Interviewer: The target is a bacterial GIY-YIG domain-containing protein: MPYIYILECADGAYYVGSTWDLEKRIWEHNNGLGANFTRKRLPVRLVHSEYSDEVSVAFAREKQVQGWSRAKKKALIEGRWGHLPGLARGSRPAK

The starting design is an 80-residue minibinder: QEQEEQEFFREFNRQMEDDDDQQDDDPADDEDAARDTLRGFLRFQRSLYRFARRHPERGPQLIRFFREARRFFLEDLRAR

The predicted pose of the binder on its target:
Amino acid sequence: MPYIYILECADGAYYVGSTWDLEKRIWEHNNGLGANFTRKRLPVRLVHSEYSDEVSVAFAREKQVQGWSRAKKKALIEGRWGHLPGLARGSRPAK
Amino acid sequence: QEQEEQEFFREFNRQMEDDDDQQDDDPADDEDAARDTLRGFLRFQRSLYRFARRHPERGPQLIRFFREARRFFLEDLRAR
Repeated sequence: MPYIYILECADGAYYVGSTWDLEKRIWEHNNGLGANFTRKRLPVRLVHSEYSDEVSVAFAREKQVQGWSRAKKKALIEGRWGHLPGLARGSRPAK
Repeated sequence: QEQEEQEFFREFNRQMEDDDDQQDDDPADDEDAARDTLRGFLRFQRSLYRFARRHPERGPQLIRFFREARRFFLEDLRAR
């Protein structure tokens, strides 16, 4: 099941990506095995995730969010952005 | 079956990440919502085109993939 995620980099920049295994991908980023963008801006931390059971939707969502301004990305991370069709917020361990 | 879908995901994701490494940071604020959606669709289209050139054998899969993604972007436009 693919995830779409946003990382906050050490310089405050946001990186938007997608992966099949969220935990493994974050580890890869922080160990220099990720994208060039994040490798130059380590460490990174996960600030938002979503999942989809459709690969096409996951990639489309990734590109959509990548096209947003910083303010829109921040609103999404903080939960101020409204409900979005066809997507569910990524699971975190239950509280 | 799930391995085949995961392998396709991995290959296409690699293409998208390569393309993203050539892009600038976040766009400025004040962008029109429809223009944000168009920008996302064009980014997707570019990655899809580049992937299709390298993987001509996947044509039918990519056509279905494109139609599904296009539907997503159209719904995004209507939600704004």

How does it sit?

Designer: Its first helix lays F9, F12 and M16 against the target's F59, with F9 also reaching W20 and V55. Its second helix meets the target around G67, W68 and K72, while its third rests F65, F72 and F73 along the target helix from V55 to Q64. All structures and binding effects here are a model's predictions, not measurements.

Interviewer: Does R39F make the binder attach better?

Designer: No, it is predicted to attach less well. R39, in the binder's second helix, lies against the target's G67 and hydrogen-bonds to its backbone. Phenylalanine cannot donate that bond and finds no lasting contact of its own.

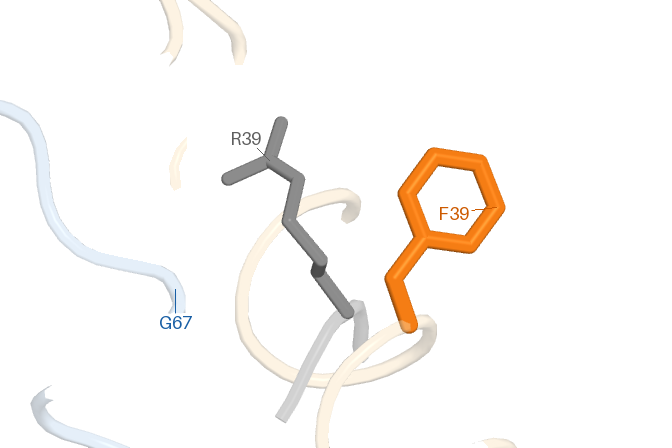
R39F near the target's G67, with the old side chain gray, the new one orange and target residues blue. The close-ups each come from a single predicted structure, whose polar contacts are dashed; the text counts only contacts that most of the models share.

Interviewer: How would you categorise Q6R with F73A?

Designer: Affinity-reducing, by prediction. In the binder, Q6 touches the target's W20, and F73 covers the target's A60 and Q64. Alanine would leave much of that surface bare, but the mutant has no reliable placement, and either mutation could be responsible.

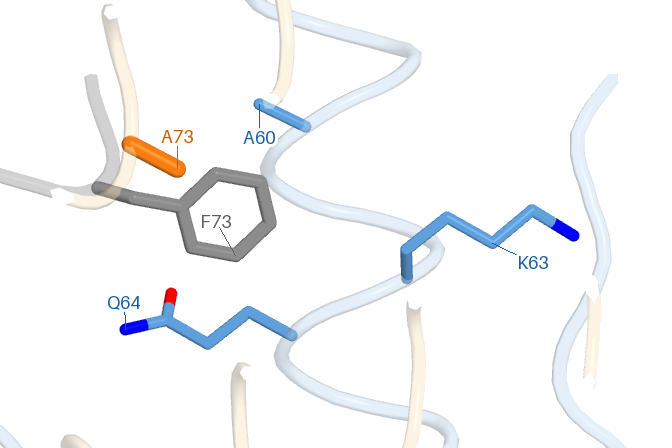
F73A beside the target's A60, K63 and Q64.

Interviewer: Would F72D bind less well than the current lead?

Designer: Yes, far less well in the model. The binder's F72 nestles among the target's V57, A60, R61, Q64 and L87. With aspartate, no dependable pose emerges. A short, charged group is probably a poor substitute for a broad nonpolar ring there.

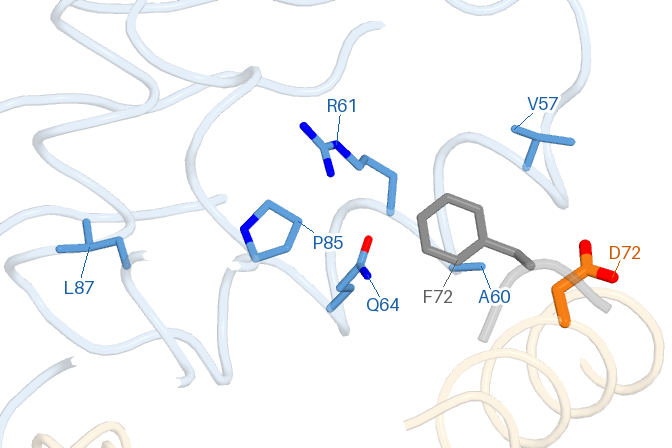
F72D with target residues including V57, A60, R61 and Q64.

Interviewer: Is D26A with F65L bad news for binding?

Designer: No, it is predicted to be very good news. In the binder's loop, D26 only grazes the target's S69 and R70, whereas alanine settles against S69. In the third helix, leucine keeps F65's contacts with the target's S56 and F59 but gives up V55. The binder's R43 also gains the target's Q66, though the first helix loses some packing. Shedding a charge may let the loop lie closer, but neither mutation can be credited alone. This mutant becomes the current lead.

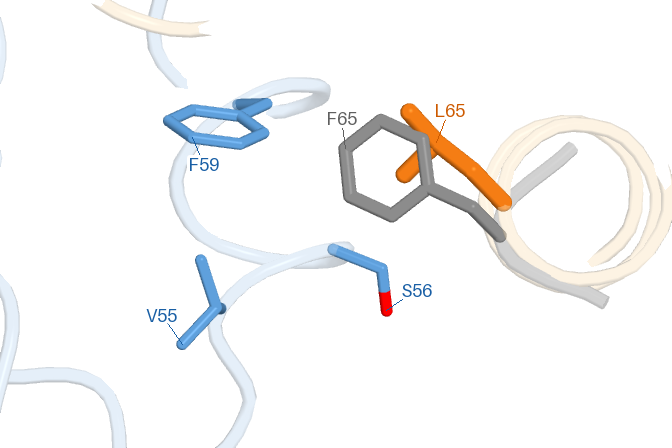
F65L beside the target's V55, S56 and F59.

Interviewer: Does E68R improve attachment?

Designer: Yes, the computed attachment is better. The binder's E68 hydrogen-bonds to the target's S56, but in the starting design it also lies near the like-charged E54. Arginine trades that hydrogen bond for a salt bridge with E54 and still rests on S56, so matching the charge probably helps. Meanwhile, the binder's Q23 replaces Q22 against the target's Y15 and V16. E68R joins the current lead.

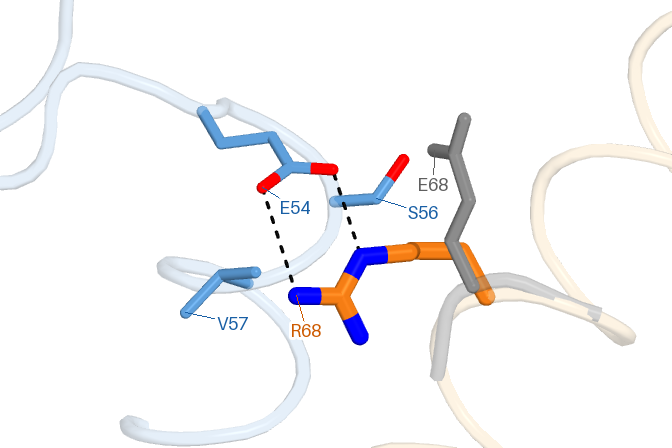
E68R with the target's E54, S56 and V57.

Interviewer: Which category fits D36S with F72R?

Designer: Strongly affinity-reducing, as modelled. The binder's D36 leans on the target's W68 and forms a salt bridge with its K72. Serine removes that charge, while arginine puts a charge where the binder's F72 covers V57 and A60 of the target. The resulting pose is too uncertain to divide the blame.

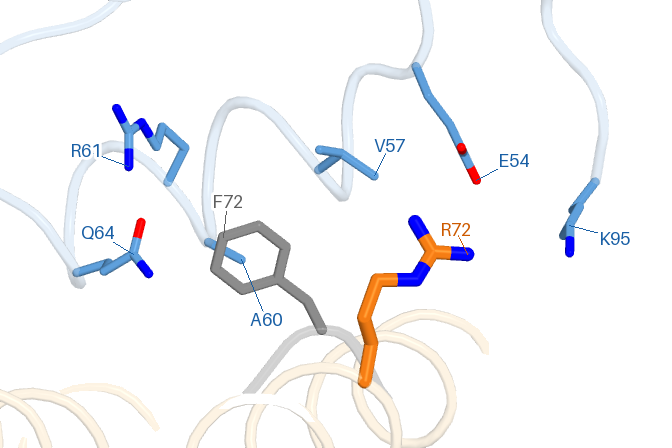
F72R laid onto the earlier design's pose, near the target's V57, A60, R61 and Q64.

Interviewer: Would G40N weaken binding?

Designer: Yes, it is expected to bind far less well. G40, in the binder's second helix, just brushes the target's K63 and Q64, and the mutant has no trustworthy pose. Glycine has no side chain, so I infer that it allows a close approach that asparagine obstructs.

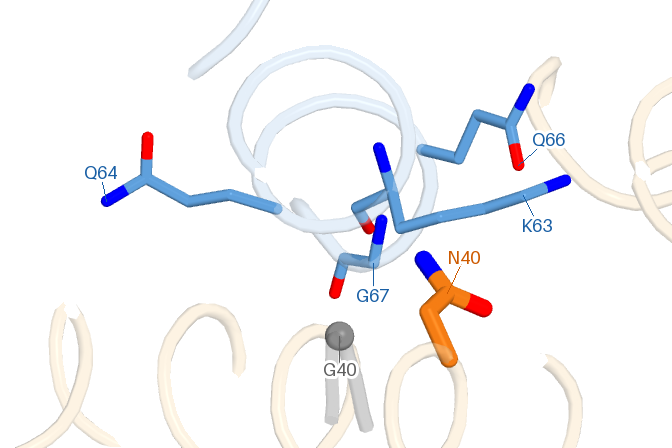
G40N laid onto the earlier design's pose, by the target's K63, Q64, Q66 and G67.

Interviewer: Is Q22E together with G40N bad news?

Designer: Yes, very bad news in the prediction. The binder's Q22 is a loop residue that only skims the target's F37. Again the model cannot place the binder reliably. G40N does that alone, so this says little about the glutamate.

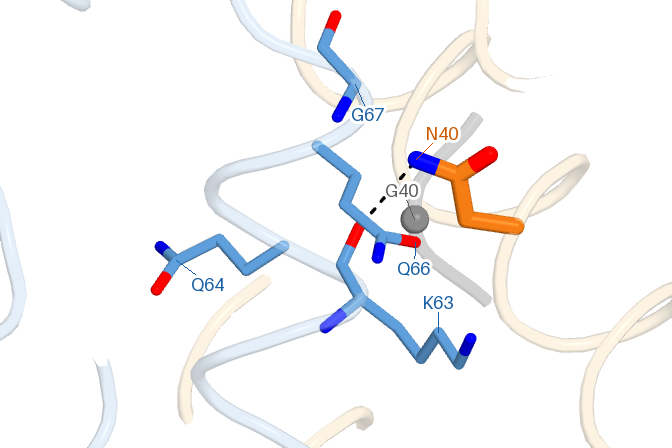
G40N with the target's K63, Q64, Q66 and G67.

Interviewer: Does F72R by itself make the binder attach better?

Designer: No, the predicted attachment is far worse. Arginine reaches the target's E54 for a salt bridge and still touches V57, but abandons A60, R61 and Q64. The pose shifts, and the binder's D20 loses its salt bridge to the target's K63. Taken with F72D, this suggests that neither charge can replace the ring's packing.

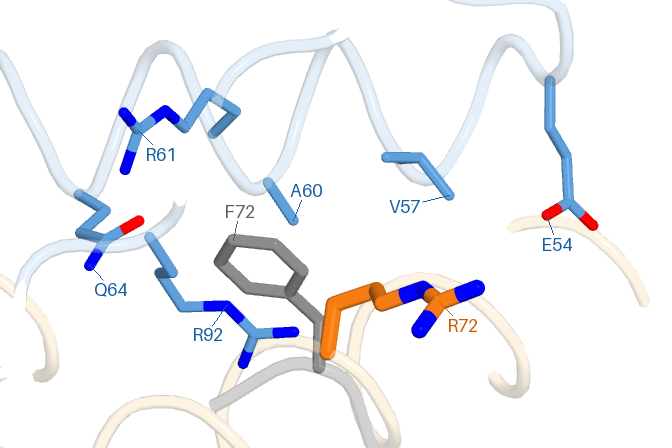
F72R among the target's E54, V57, A60, R61 and Q64.

Interviewer: How do you classify Q6R with F9W?

Designer: As strongly affinity-reducing in the model. The binder's position 6 has no stable contact before or after. Tryptophan keeps F9's contacts with the target's W20, V55 and F59 and adds S56. Yet in the binder's loop, Q23 loses the target's Q66, and D25 loses S69 and R70. The larger ring may disturb the seating, though this pair cannot establish that.

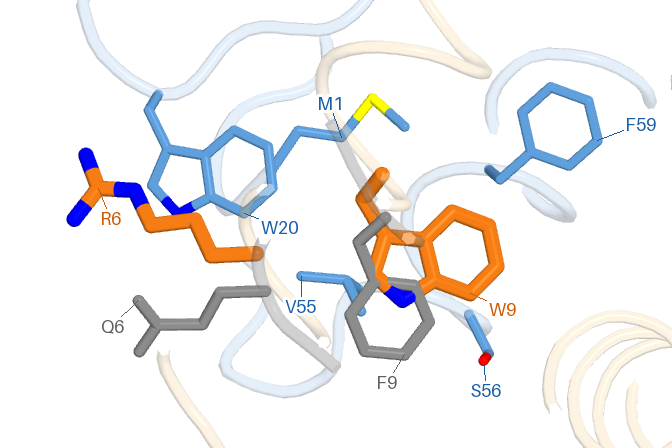
F9W and Q6R near the target's W20, V55, S56 and F59.

Interviewer: Would F9W with L62M bind less well?

Designer: Yes, far less well by prediction. The binder's position 62, in the third helix, makes no consistent target contact with either side chain, and tryptophan again adds the target's S56. The binder's R39 regains its hydrogen bond to the target's G67, but its A26 loses a backbone hydrogen bond with W68. Suspicion falls on the tryptophan both mutants share.

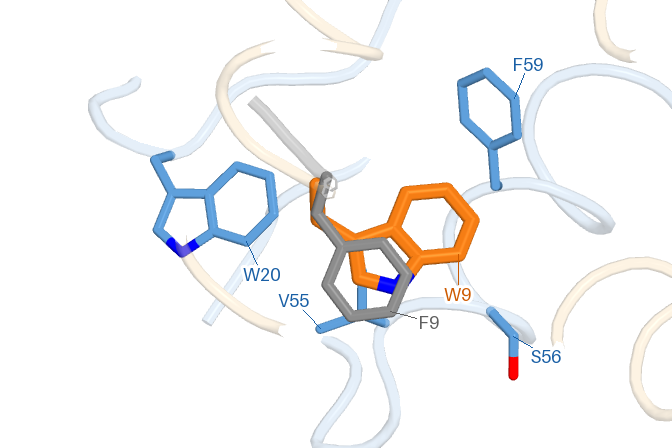
F9W against the target's W20, V55, S56 and F59.

Interviewer: Is D36S alone bad news?

Designer: Yes, the modelled binding is much worse. Serine hydrogen-bonds to the target's K72, but the salt bridge and the packing on W68 are gone. The binder's D20 also loses its bridge to the target's K63. A neutral hydroxyl apparently holds this edge less firmly than a carboxylate.

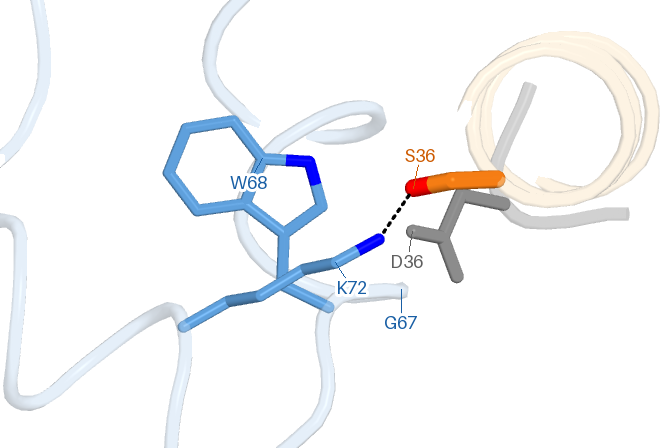
D36S beside the target's G67, W68 and K72.

Interviewer: Does the binder attach better with Q6R and G40N?

Designer: No, it is expected to attach far less well. The binder's Q6 has no regular target contact to lose, and the mutant has no convincing pose. Crowding by asparagine near the target's K63 and Q64 would fit every mutant carrying G40N.

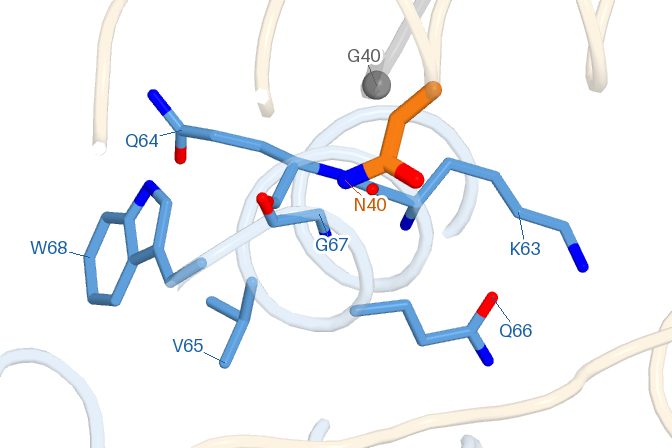
G40N laid onto the earlier design's pose, along the target's K63 to W68.

Interviewer: What category is F9L with F73E?

Designer: Strongly affinity-reducing, as computed. Leucine at the binder's position 9 keeps the target's W20 and V55 but no longer reaches F59. Glutamate at 73 loses the target's Q64 and hardly meets A60. The pose shifts as well. Each mutation removes aromatic packing, so either or both could matter.

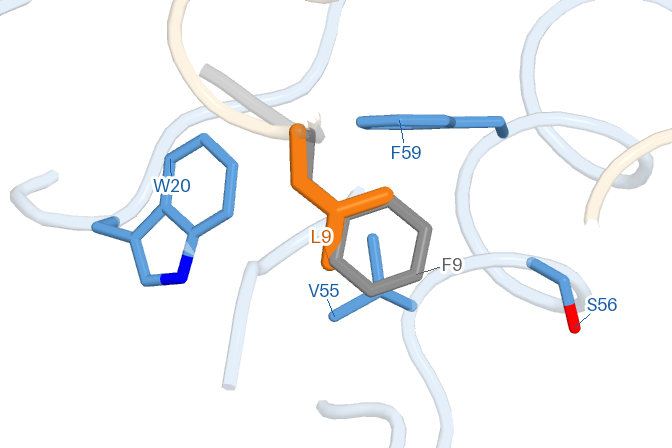
F9L with the target's W20, V55, S56 and F59.

Interviewer: Would Q23W with D76M bind less well?

Designer: Yes, the prediction is far weaker binding. The binder's Q23 fits against the target's Y15, V16, F37 and Q66, hydrogen-bonding to the V16 backbone. Tryptophan leaves that site and merely brushes the target's K73, although the binder's Q22 steps in at Y15 and V16. Methionine loses the hydrogen bond from the binder's D76 to the target's Q64. Both sites may prefer polar groups, but their effects cannot be separated.

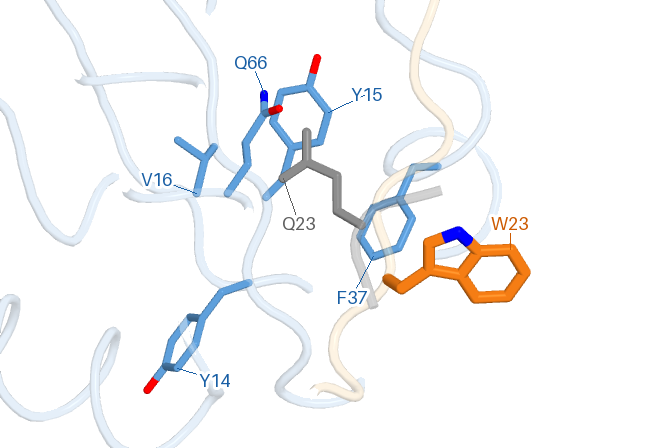
Q23W near the target's Y15, V16, F37 and Q66.

Interviewer: Is F9W on its own bad news?

Designer: Yes, it is predicted to be very bad news. Tryptophan again keeps the old contacts and adds the target's S56, so the local packing doesn't explain the drop. Farther away, the binder's D25 loses the target's S69 and R70 and its salt bridge with K73. Every F9W mutant loses loop contacts, which suggests that the extra bulk unsettles the wider fit.

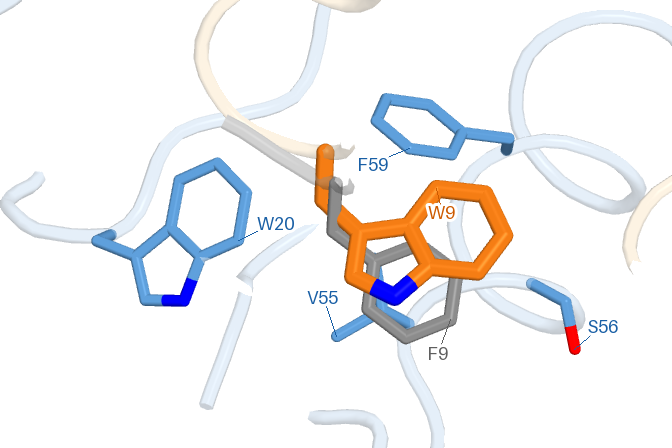
F9W alone among the target's W20, V55, S56 and F59.

Interviewer: Which design comes out best overall?

Designer: The one carrying D26A, F65L and E68R, which has a confidently modelled interface and is predicted to bind far better than the start: QEQEEQEFFREFNRQMEDDDDQQDDAPADDEDAARDTLRGFLRFQRSLYRFARRHPERGPQLIRLFRRARRFFLEDLRAR

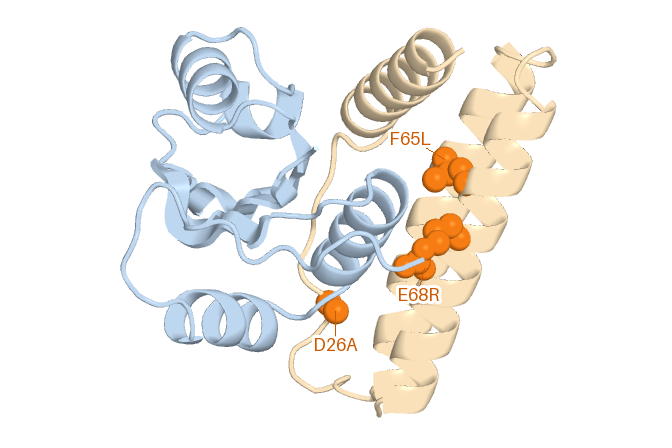
The whole final complex, with the target pale blue, the binder pale orange and the side chains changed by D26A, F65L and E68R as orange spheres.

Interviewer: What does this target want from a binder?

Designer: The predictions favor phenylalanine at binder position 9, against the target's W20, V55 and F59, and at 72, over its V57 to Q64 surface. The binder's F73 probably helps too, though it is never changed alone. They favor matched charges, with binder R68 facing the target's E54 and binder D36 facing its K72, and arginine over phenylalanine at binder position 39. The binder's A26 and L65 are favored as a pair, while the case for keeping its Q23 and D76 also rests on a combined mutant.

In the binder, they argue against tryptophan at 9, either charge at 72, serine at 36 and asparagine at 40, where glycine seems to leave needed room. An added contact or salt bridge appears worthwhile only when the rest of the interface stays seated.